# Tuning a nanobody against a DinB-like protein

The target was a DinB-like domain-containing protein, and the binder was a nanobody.

Target sequence: MTKEIEHLLQAFEEWALFVKTMIHLQERIWNSSLEEGKWTMKSIVSHVMLWDRYFYKEAIEKITLKQPVTLKHMNFEEFNRKAIEFGNRTETSEIVNKAITYRHKIMNDIRGLSEEQLHQTYLDAEGNVFYIPQYLKDFIWHDQHHMEPLKTYLESLEA

Starting nanobody: QVQLVESGGGLVRPGGSLRLSCAASGSGLPFFMYGWYRQAPGKQRELVARIILRTMIEYADSVKGRFTISRDNAKNAVYLQMNSLKPEDTAVYYCNAEVDDPGTTEYWGQGTQVTVSS

Folding the sequences together gives this model.
């Protein structure tokens, strides 16, 4: 495994470590919105978890099993709506457990791949490209997109 | 305010190339998704290319192998490299972006004209 992939996995784990720091927060805080009309904390964690579940099931797990990836075009608006609905219907402890579990499943499976598998480009049936190093870079960036507002919100509660 | 500003359109002969650019201005949030759409006179607006992060890229069948979408997250910009242009590529090209928020807020540019003719 290259030094760059090791660094990417370290950065990719940061989301799970951050979620763990929030386990003991009051349910009222979990259900609160960061701003008017924005994500609740619970919805953000559900949203990131559902992306992890998607990529785990449709790409990473398939690669581990030496099966074709099954990624497909997503209706992004519908995906986000379903993440909010899931968060609203699901106990916080379950969301947190799933968030941590899927993140670690992805990381553990990637750590078990050969160098060839790690640097191979994969094509789905629609010809879309999946490339593990780019996937990790993209979702580290996506994590930061959501973590920064969460950190700001939590700091505002301490003042 | 966020605005999308396209540039790089123009008149080109068949077989030529153009590079379209689209940059966000205003209070900058990185966009989750960018797209290029086009509309010829009397026709419906159609998807040309879409990029979600850099992990998922989609092209219309009519442009596969000729057009390339890319993005620069540091500049909040998306690009469309158009090669081997044909008269049927003549259209107004629109930049689109979506924010990763509950409402999936989207923005559209004003469009840039691309004309492919002798």

All structures and binding effects here are model predictions, not experimental findings. Residues are numbered sequentially along each chain, without an antibody numbering scheme.

The starting design met a largely helical surface with all three CDR loops. In CDR1, Pro30 rested on the target's Trp141, and Phe32 on its Trp51, Phe76 and His142. CDR2 lay along the target's Phe55, Asp138 and Phe139 and reached its His73. CDR3 faced the target's Trp39, Glu77 and a cluster of histidines. Each mutant was made from the best design so far, called the parent, and compared with it.

## 1. Positions 53 and 104

The first mutant had isoleucine in place of Leu53 (CDR2) and aspartate in place of Thr104 (CDR3). Leu53 had rested on the target's Asp138, Phe139 and Trp141, and Thr104 on its Phe76 and Glu77.

Interaction with the target was predicted to be disfavoured, and the parent stayed. No reliable pose emerged. Aspartate may have repelled the target's Glu77, but neither swap was tested alone.

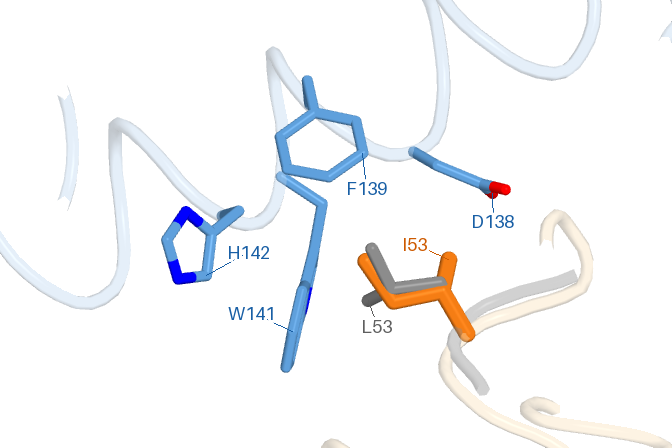
Isoleucine (orange) in place of Leu53 (gray), with the target's Asp138, Phe139 and Trp141 in blue. The close-ups each come from a single predicted structure, whose polar contacts are dashed; the description keeps to bonds found in a majority of the models.

## 2. Positions 58, 100 and 101

Glycine went in place of Glu58 (CDR2), with glutamine in place of Asp100 and tyrosine in place of Asp101 (both CDR3). Glu58 had hydrogen-bonded to the target's His73, Asp100 to its His47, His142 and His146, and the Asp101 backbone to its Asn80.

Predicted affinity came out far behind the parent's, and the swaps were dropped. The mutant could not be placed with confidence. Removing so many polar partners together was a plausible cause.

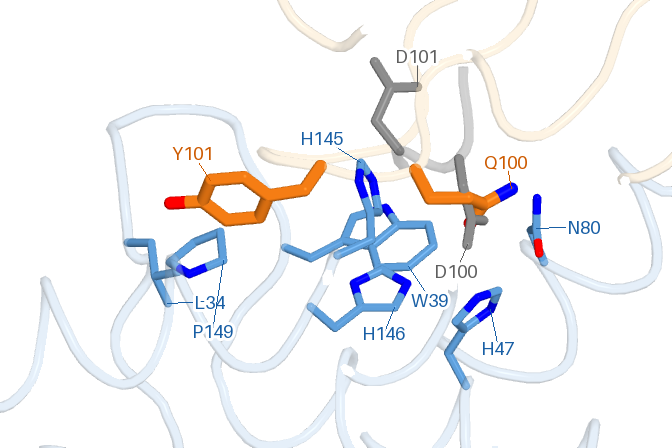
Glutamine at 100 and tyrosine at 101, near the target's Trp39, His47, Asn80 and His146.

## 3. Positions 54, 55 and 104

This mutant carried glutamate in place of Arg54, lysine in place of Thr55 and tyrosine in place of Thr104. The first two, in CDR2, had hydrogen-bonded to the target's Asp138. Arg54 also touched the target's Gln134, Thr55 its Phe55, Phe130 and Tyr135, and Thr104 its Phe76 and Glu77.

The swaps shifted modelled binding very unfavourably and were discarded. The pose was uncertain. An acid beside the target's Asp138, or a lysine among its aromatic rings, could have been costly.

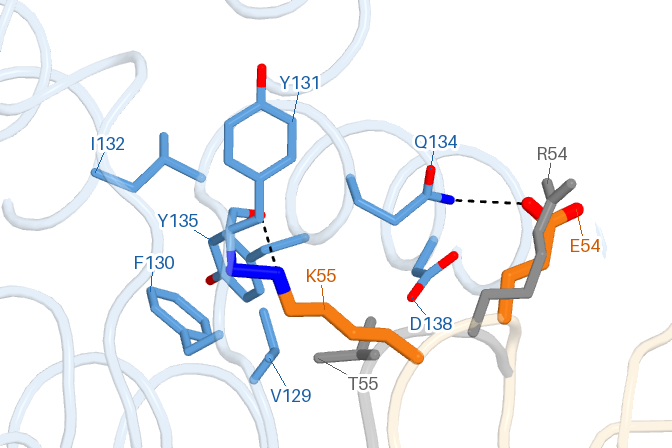
Glutamate at 54 and lysine at 55, near the target's Phe130, Gln134, Tyr135 and Asp138.

## 4. Position 33

Glutamine went in place of Met33, a CDR1 residue with no lasting target contact.

The mutant was predicted to bind more tightly and became the parent. Gln33 hydrogen-bonded to the target's His73, which also gained Ile52 as a neighbour, although Thr55 lost its backbone bond to the target's Asp138. An amide of about methionine's length probably gave that histidine a useful polar partner.

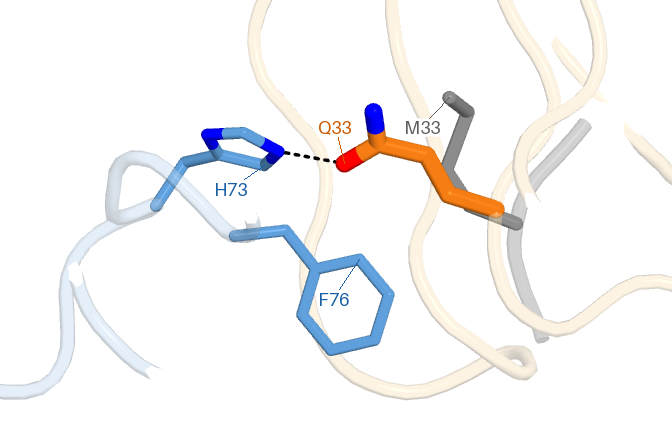
Glutamine in place of Met33, beside the target's His73 and Phe76.

## 5. Position 99

Glycine went in place of Val99, in CDR3, which had only grazed the target's Phe76.

Interaction was predicted to be strongly disfavoured, so valine stayed. Gly99 brushed the target's His145. Phe32 and Asp100 left the target's Phe76 as Met56 reached it, and Ile52 left the target's His73. In this parent, valine may have been supporting its neighbours.

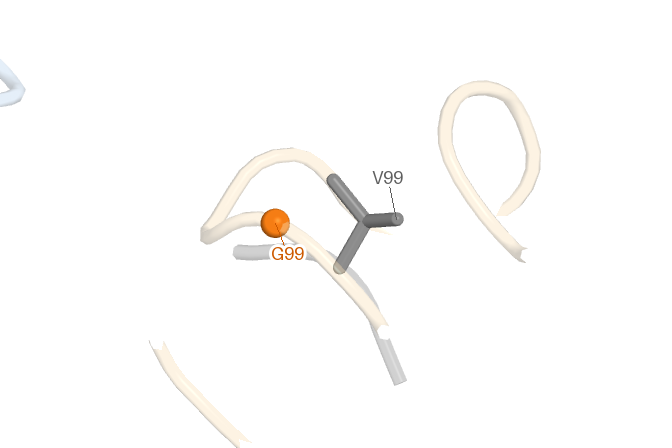
Glycine in place of Val99, with no target residue near enough to draw.

## 6. Position 100

Leucine went in place of Asp100, which now hydrogen-bonded to the target's His47, Asn80, His142 and His146 and lay against its Phe76 and His145.

Computed affinity fell far behind, and aspartate was retained. No dependable pose was found. Leucine cannot hydrogen-bond through its side chain, so it presumably left the histidines unsatisfied.

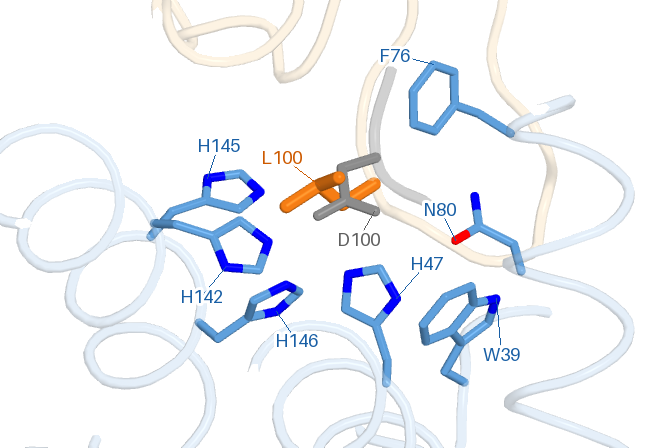
Leucine in place of Asp100, among the target's His47, His142, His145 and His146.

## 7. Position 100 again

Next came asparagine in place of Asp100, at the same cluster of target histidines.

This swap shifted predicted binding sharply for the worse and was not kept. The pose was again unresolved. Asparagine has nearly aspartate's shape but is neutral, suggesting that the site needed the carboxylate itself.

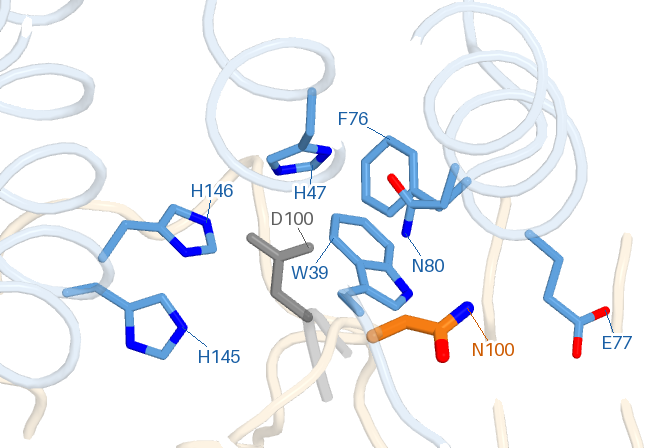
Asparagine in place of Asp100, near the target's His47, Asn80, His145 and His146.

## 8. Position 102

Isoleucine went in place of Pro102, which had sat in CDR3 against the target's Lys38 and Trp39.

The mutant was expected to bind far more loosely, and proline stayed. It had no trustworthy pose. Proline restricts the backbone and may have held the loop in shape around Asp100.

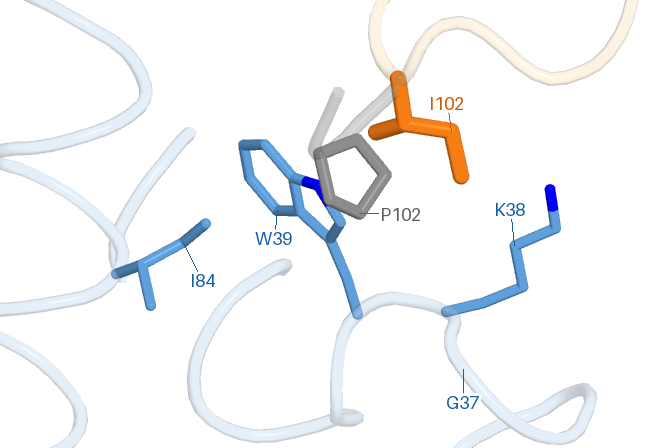
Isoleucine in place of Pro102, beside the target's Lys38 and Trp39.

## 9. Position 54

Threonine went in place of Arg54, which had touched the target's Gln134 and bonded to its Asp138 through the backbone.

Interaction was predicted to be favoured, making this the new parent. Thr54 kept the backbone bond and added a side-chain bond to the same aspartate, so a short hydroxyl apparently suited it better than a long positive arm. Elsewhere, Pro30 reached the target's His145 and framework Asn73 its Trp141. Glu98 came close to the target's like-charged Glu77, and Glu58 lost its bond to the target's His73.

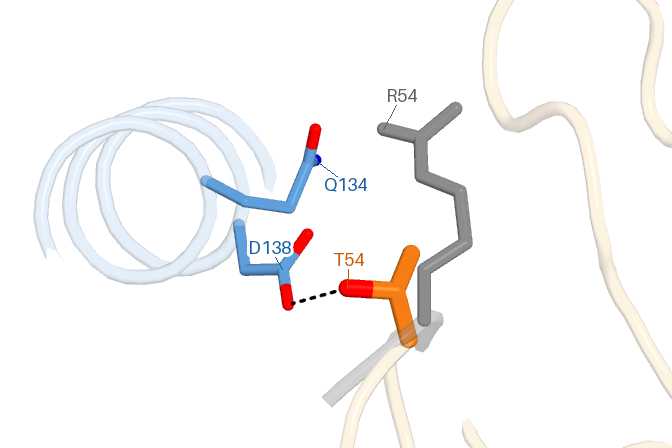
Threonine in place of Arg54, with the target's Gln134 and Asp138.

## 10. Positions 50 and 99

Glycine went in place of Arg50 (CDR2) and threonine in place of Val99. Arg50 had leaned on the target's His73, while Val99 skimmed its Phe76.

Predicted affinity came out well behind, leaving the parent unchanged. Neither new residue held a contact. Gln33 and Ile52 both lost the target's His73, and Pro30 its His145. Arginine may have organised the packing around the target's His73, though the swaps were not separated.

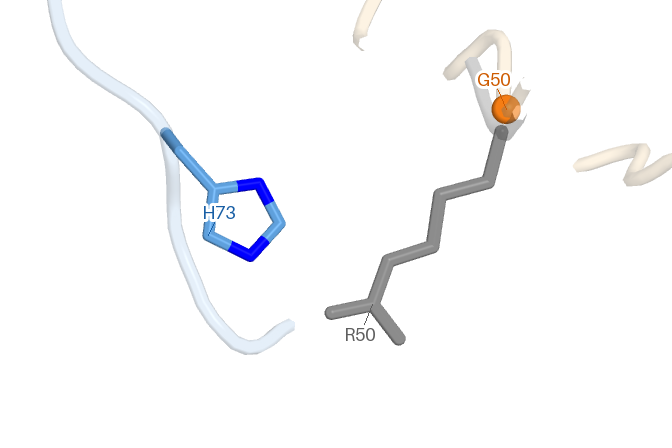
Glycine in place of Arg50, near the target's His73.

## 11. Positions 30 and 98

This mutant had phenylalanine in place of Pro30 (CDR1) and glutamine in place of Glu98 (CDR3). Pro30 had touched the target's Trp141 and His145, and Glu98 had lain on its Phe76, near Glu77.

Together they shifted modelled binding favourably and were carried forward. Phe30 extended its reach to the target's His142, Gln98 hydrogen-bonded to the target's Glu77, and Thr54 bonded to the target's Gln134. Broader ring packing, relief of charge repulsion or both could have helped.

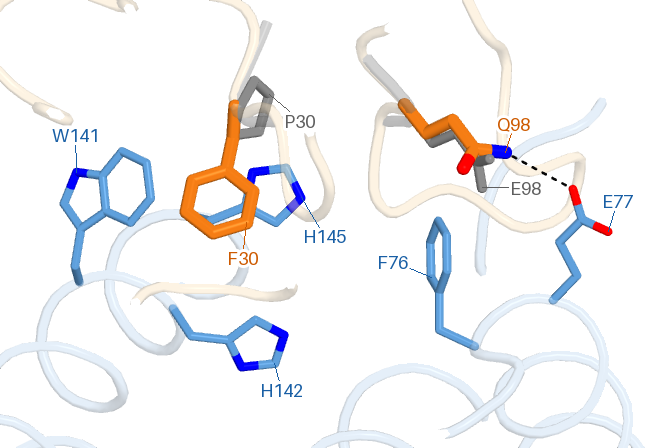
Phenylalanine at 30 and glutamine at 98, with the target's Phe76, Glu77, Trp141, His142 and His145.

## 12. Positions 100, 101 and 104

Glutamate went in place of both Asp100 and Asp101, and asparagine in place of Thr104. Asp100 had held the target's histidine cluster, Asp101 had formed a salt bridge with its Lys38, and Thr104 had touched its Phe76 and Glu77.

The mutant was predicted to bind much more loosely and was set aside. In a changed pose, Glu101 took over the target's His47, His142 and His146, Glu100 landed near its Glu77, and Asn104 grazed its Lys38. The histidines still found a carboxylate, seemingly at the cost of displacing the loop.

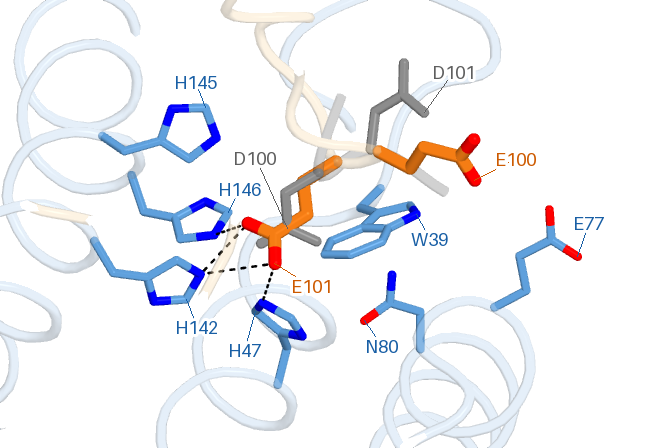
Glutamates at 100 and 101, near the target's His47, Glu77, His142 and His146.

## 13. Position 55

Isoleucine went in place of Thr55, which by now only brushed the target's Asp124, Asn128, Val129 and Asp138.

Interaction was computed to be heavily disfavoured, and the parent stood. The nanobody adopted another pose, with Ile55 against the target's His73. The larger side chain may not have fitted the loop as it then was.

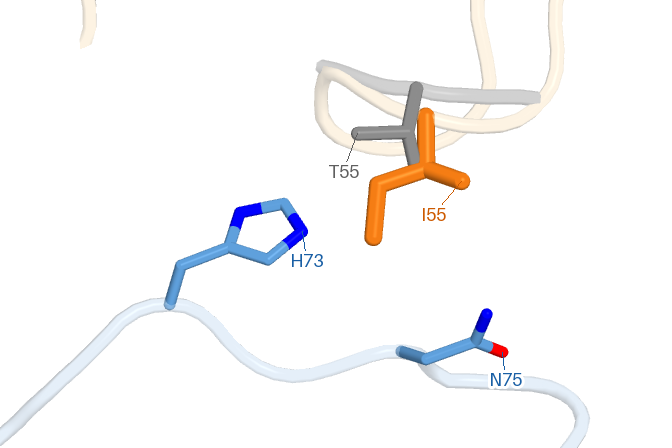
Isoleucine in place of Thr55, near the target's His73 and Asn75, with the parent overlaid on the mutant's pose.

## 14. Positions 55, 56 and 99

This mutant combined isoleucine in place of Thr55, leucine in place of Met56 and glycine in place of Val99. Thr55 and Val99 had made only glancing contacts, while Met56, in CDR2, lay on the target's Trp51, Phe55 and His73.

Predicted affinity came out ahead, and all three swaps entered the parent. Ile55 settled against the target's Phe55, Phe130, Tyr135 and Asp138. Leu56 kept methionine's partners and added the target's Leu71, Lys72 and Met74, while Gly99 barely met the target. Ile57 reached the target's Asn128, though Thr54 and Asp100 lost some hydrogen bonds.

Ile55 and Gly99 had each fared badly alone, so their effects evidently depended on context. Leucine may have let CDR2 seat more fully on this hydrophobic patch, but it was never tested separately.

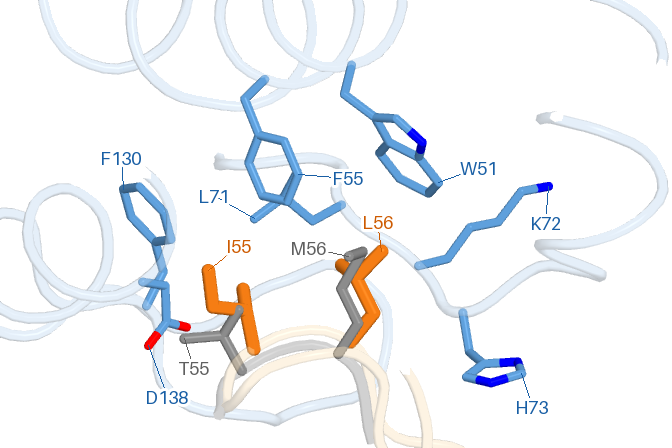
Isoleucine at 55 and leucine at 56, against the target's Trp51, Phe55, Leu71, His73 and Phe130.

## 15. Position 30

Isoleucine went in place of Phe30, which had covered the target's Trp141, His142 and His145.

The swap shifted predicted binding unfavourably, so phenylalanine remained. Ile30 missed the target's His142, and Ile55 lost the target's Phe130, Tyr135 and Asp138. A flat ring probably spanned this surface better and helped keep CDR2 seated.

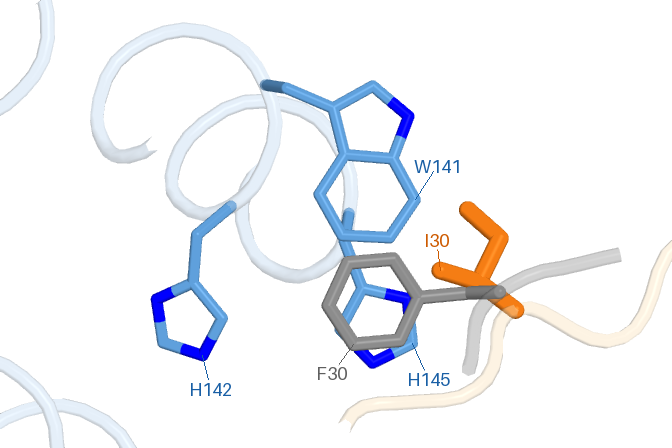
Isoleucine in place of Phe30, beside the target's Trp141, His142 and His145.

## The resulting design

Mutant 14 was the best overall, carrying Phe30, Gln33, Thr54, Ile55, Leu56, Gln98 and Gly99. Its interface was modelled with confidence, and it was predicted to bind far better than the start.

Final nanobody: QVQLVESGGGLVRPGGSLRLSCAASGSGLFFFQYGWYRQAPGKQRELVARIILTILIEYADSVKGRFTISRDNAKNAVYLQMNSLKPEDTAVYYCNAQGDDPGTTEYWGQGTQVTVSS

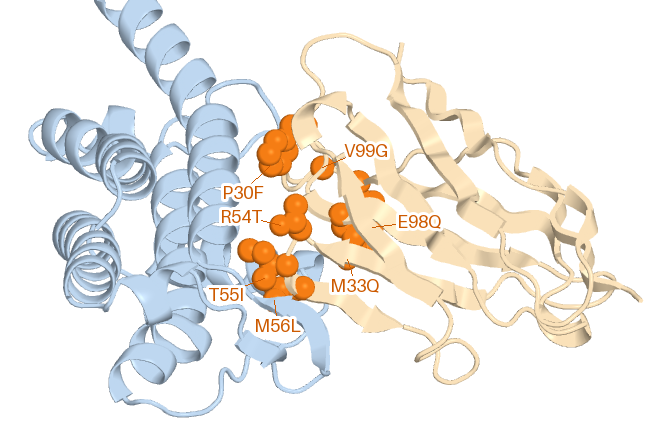
The final complex, with the target pale blue, the nanobody pale orange and the changed side chains as orange spheres.

## What this target wants

The predictions favoured aspartate at binder position 100, facing the target's His47, His142, His145 and His146, with proline at 102 against its Trp39. They favoured an aromatic ring at 30 over the target's Trp141 and His142, alongside the unvaried Phe32. In CDR2, the best design kept Leu53 on the target's Phe139 and Trp141 and paired Ile55 with Leu56 across the patch around its Phe55.

Neutral polar side chains suited the remaining sites: threonine at 54 for the target's Asp138, glutamine at 33 for its His73, and probably glutamine at 98 for its Glu77.

The models argued against replacing Asp100 or Pro102, and against introducing Ile55 or Gly99 alone. More tentatively, they discouraged removing Arg50 or placing acids beside the target's Glu77 and Asp138.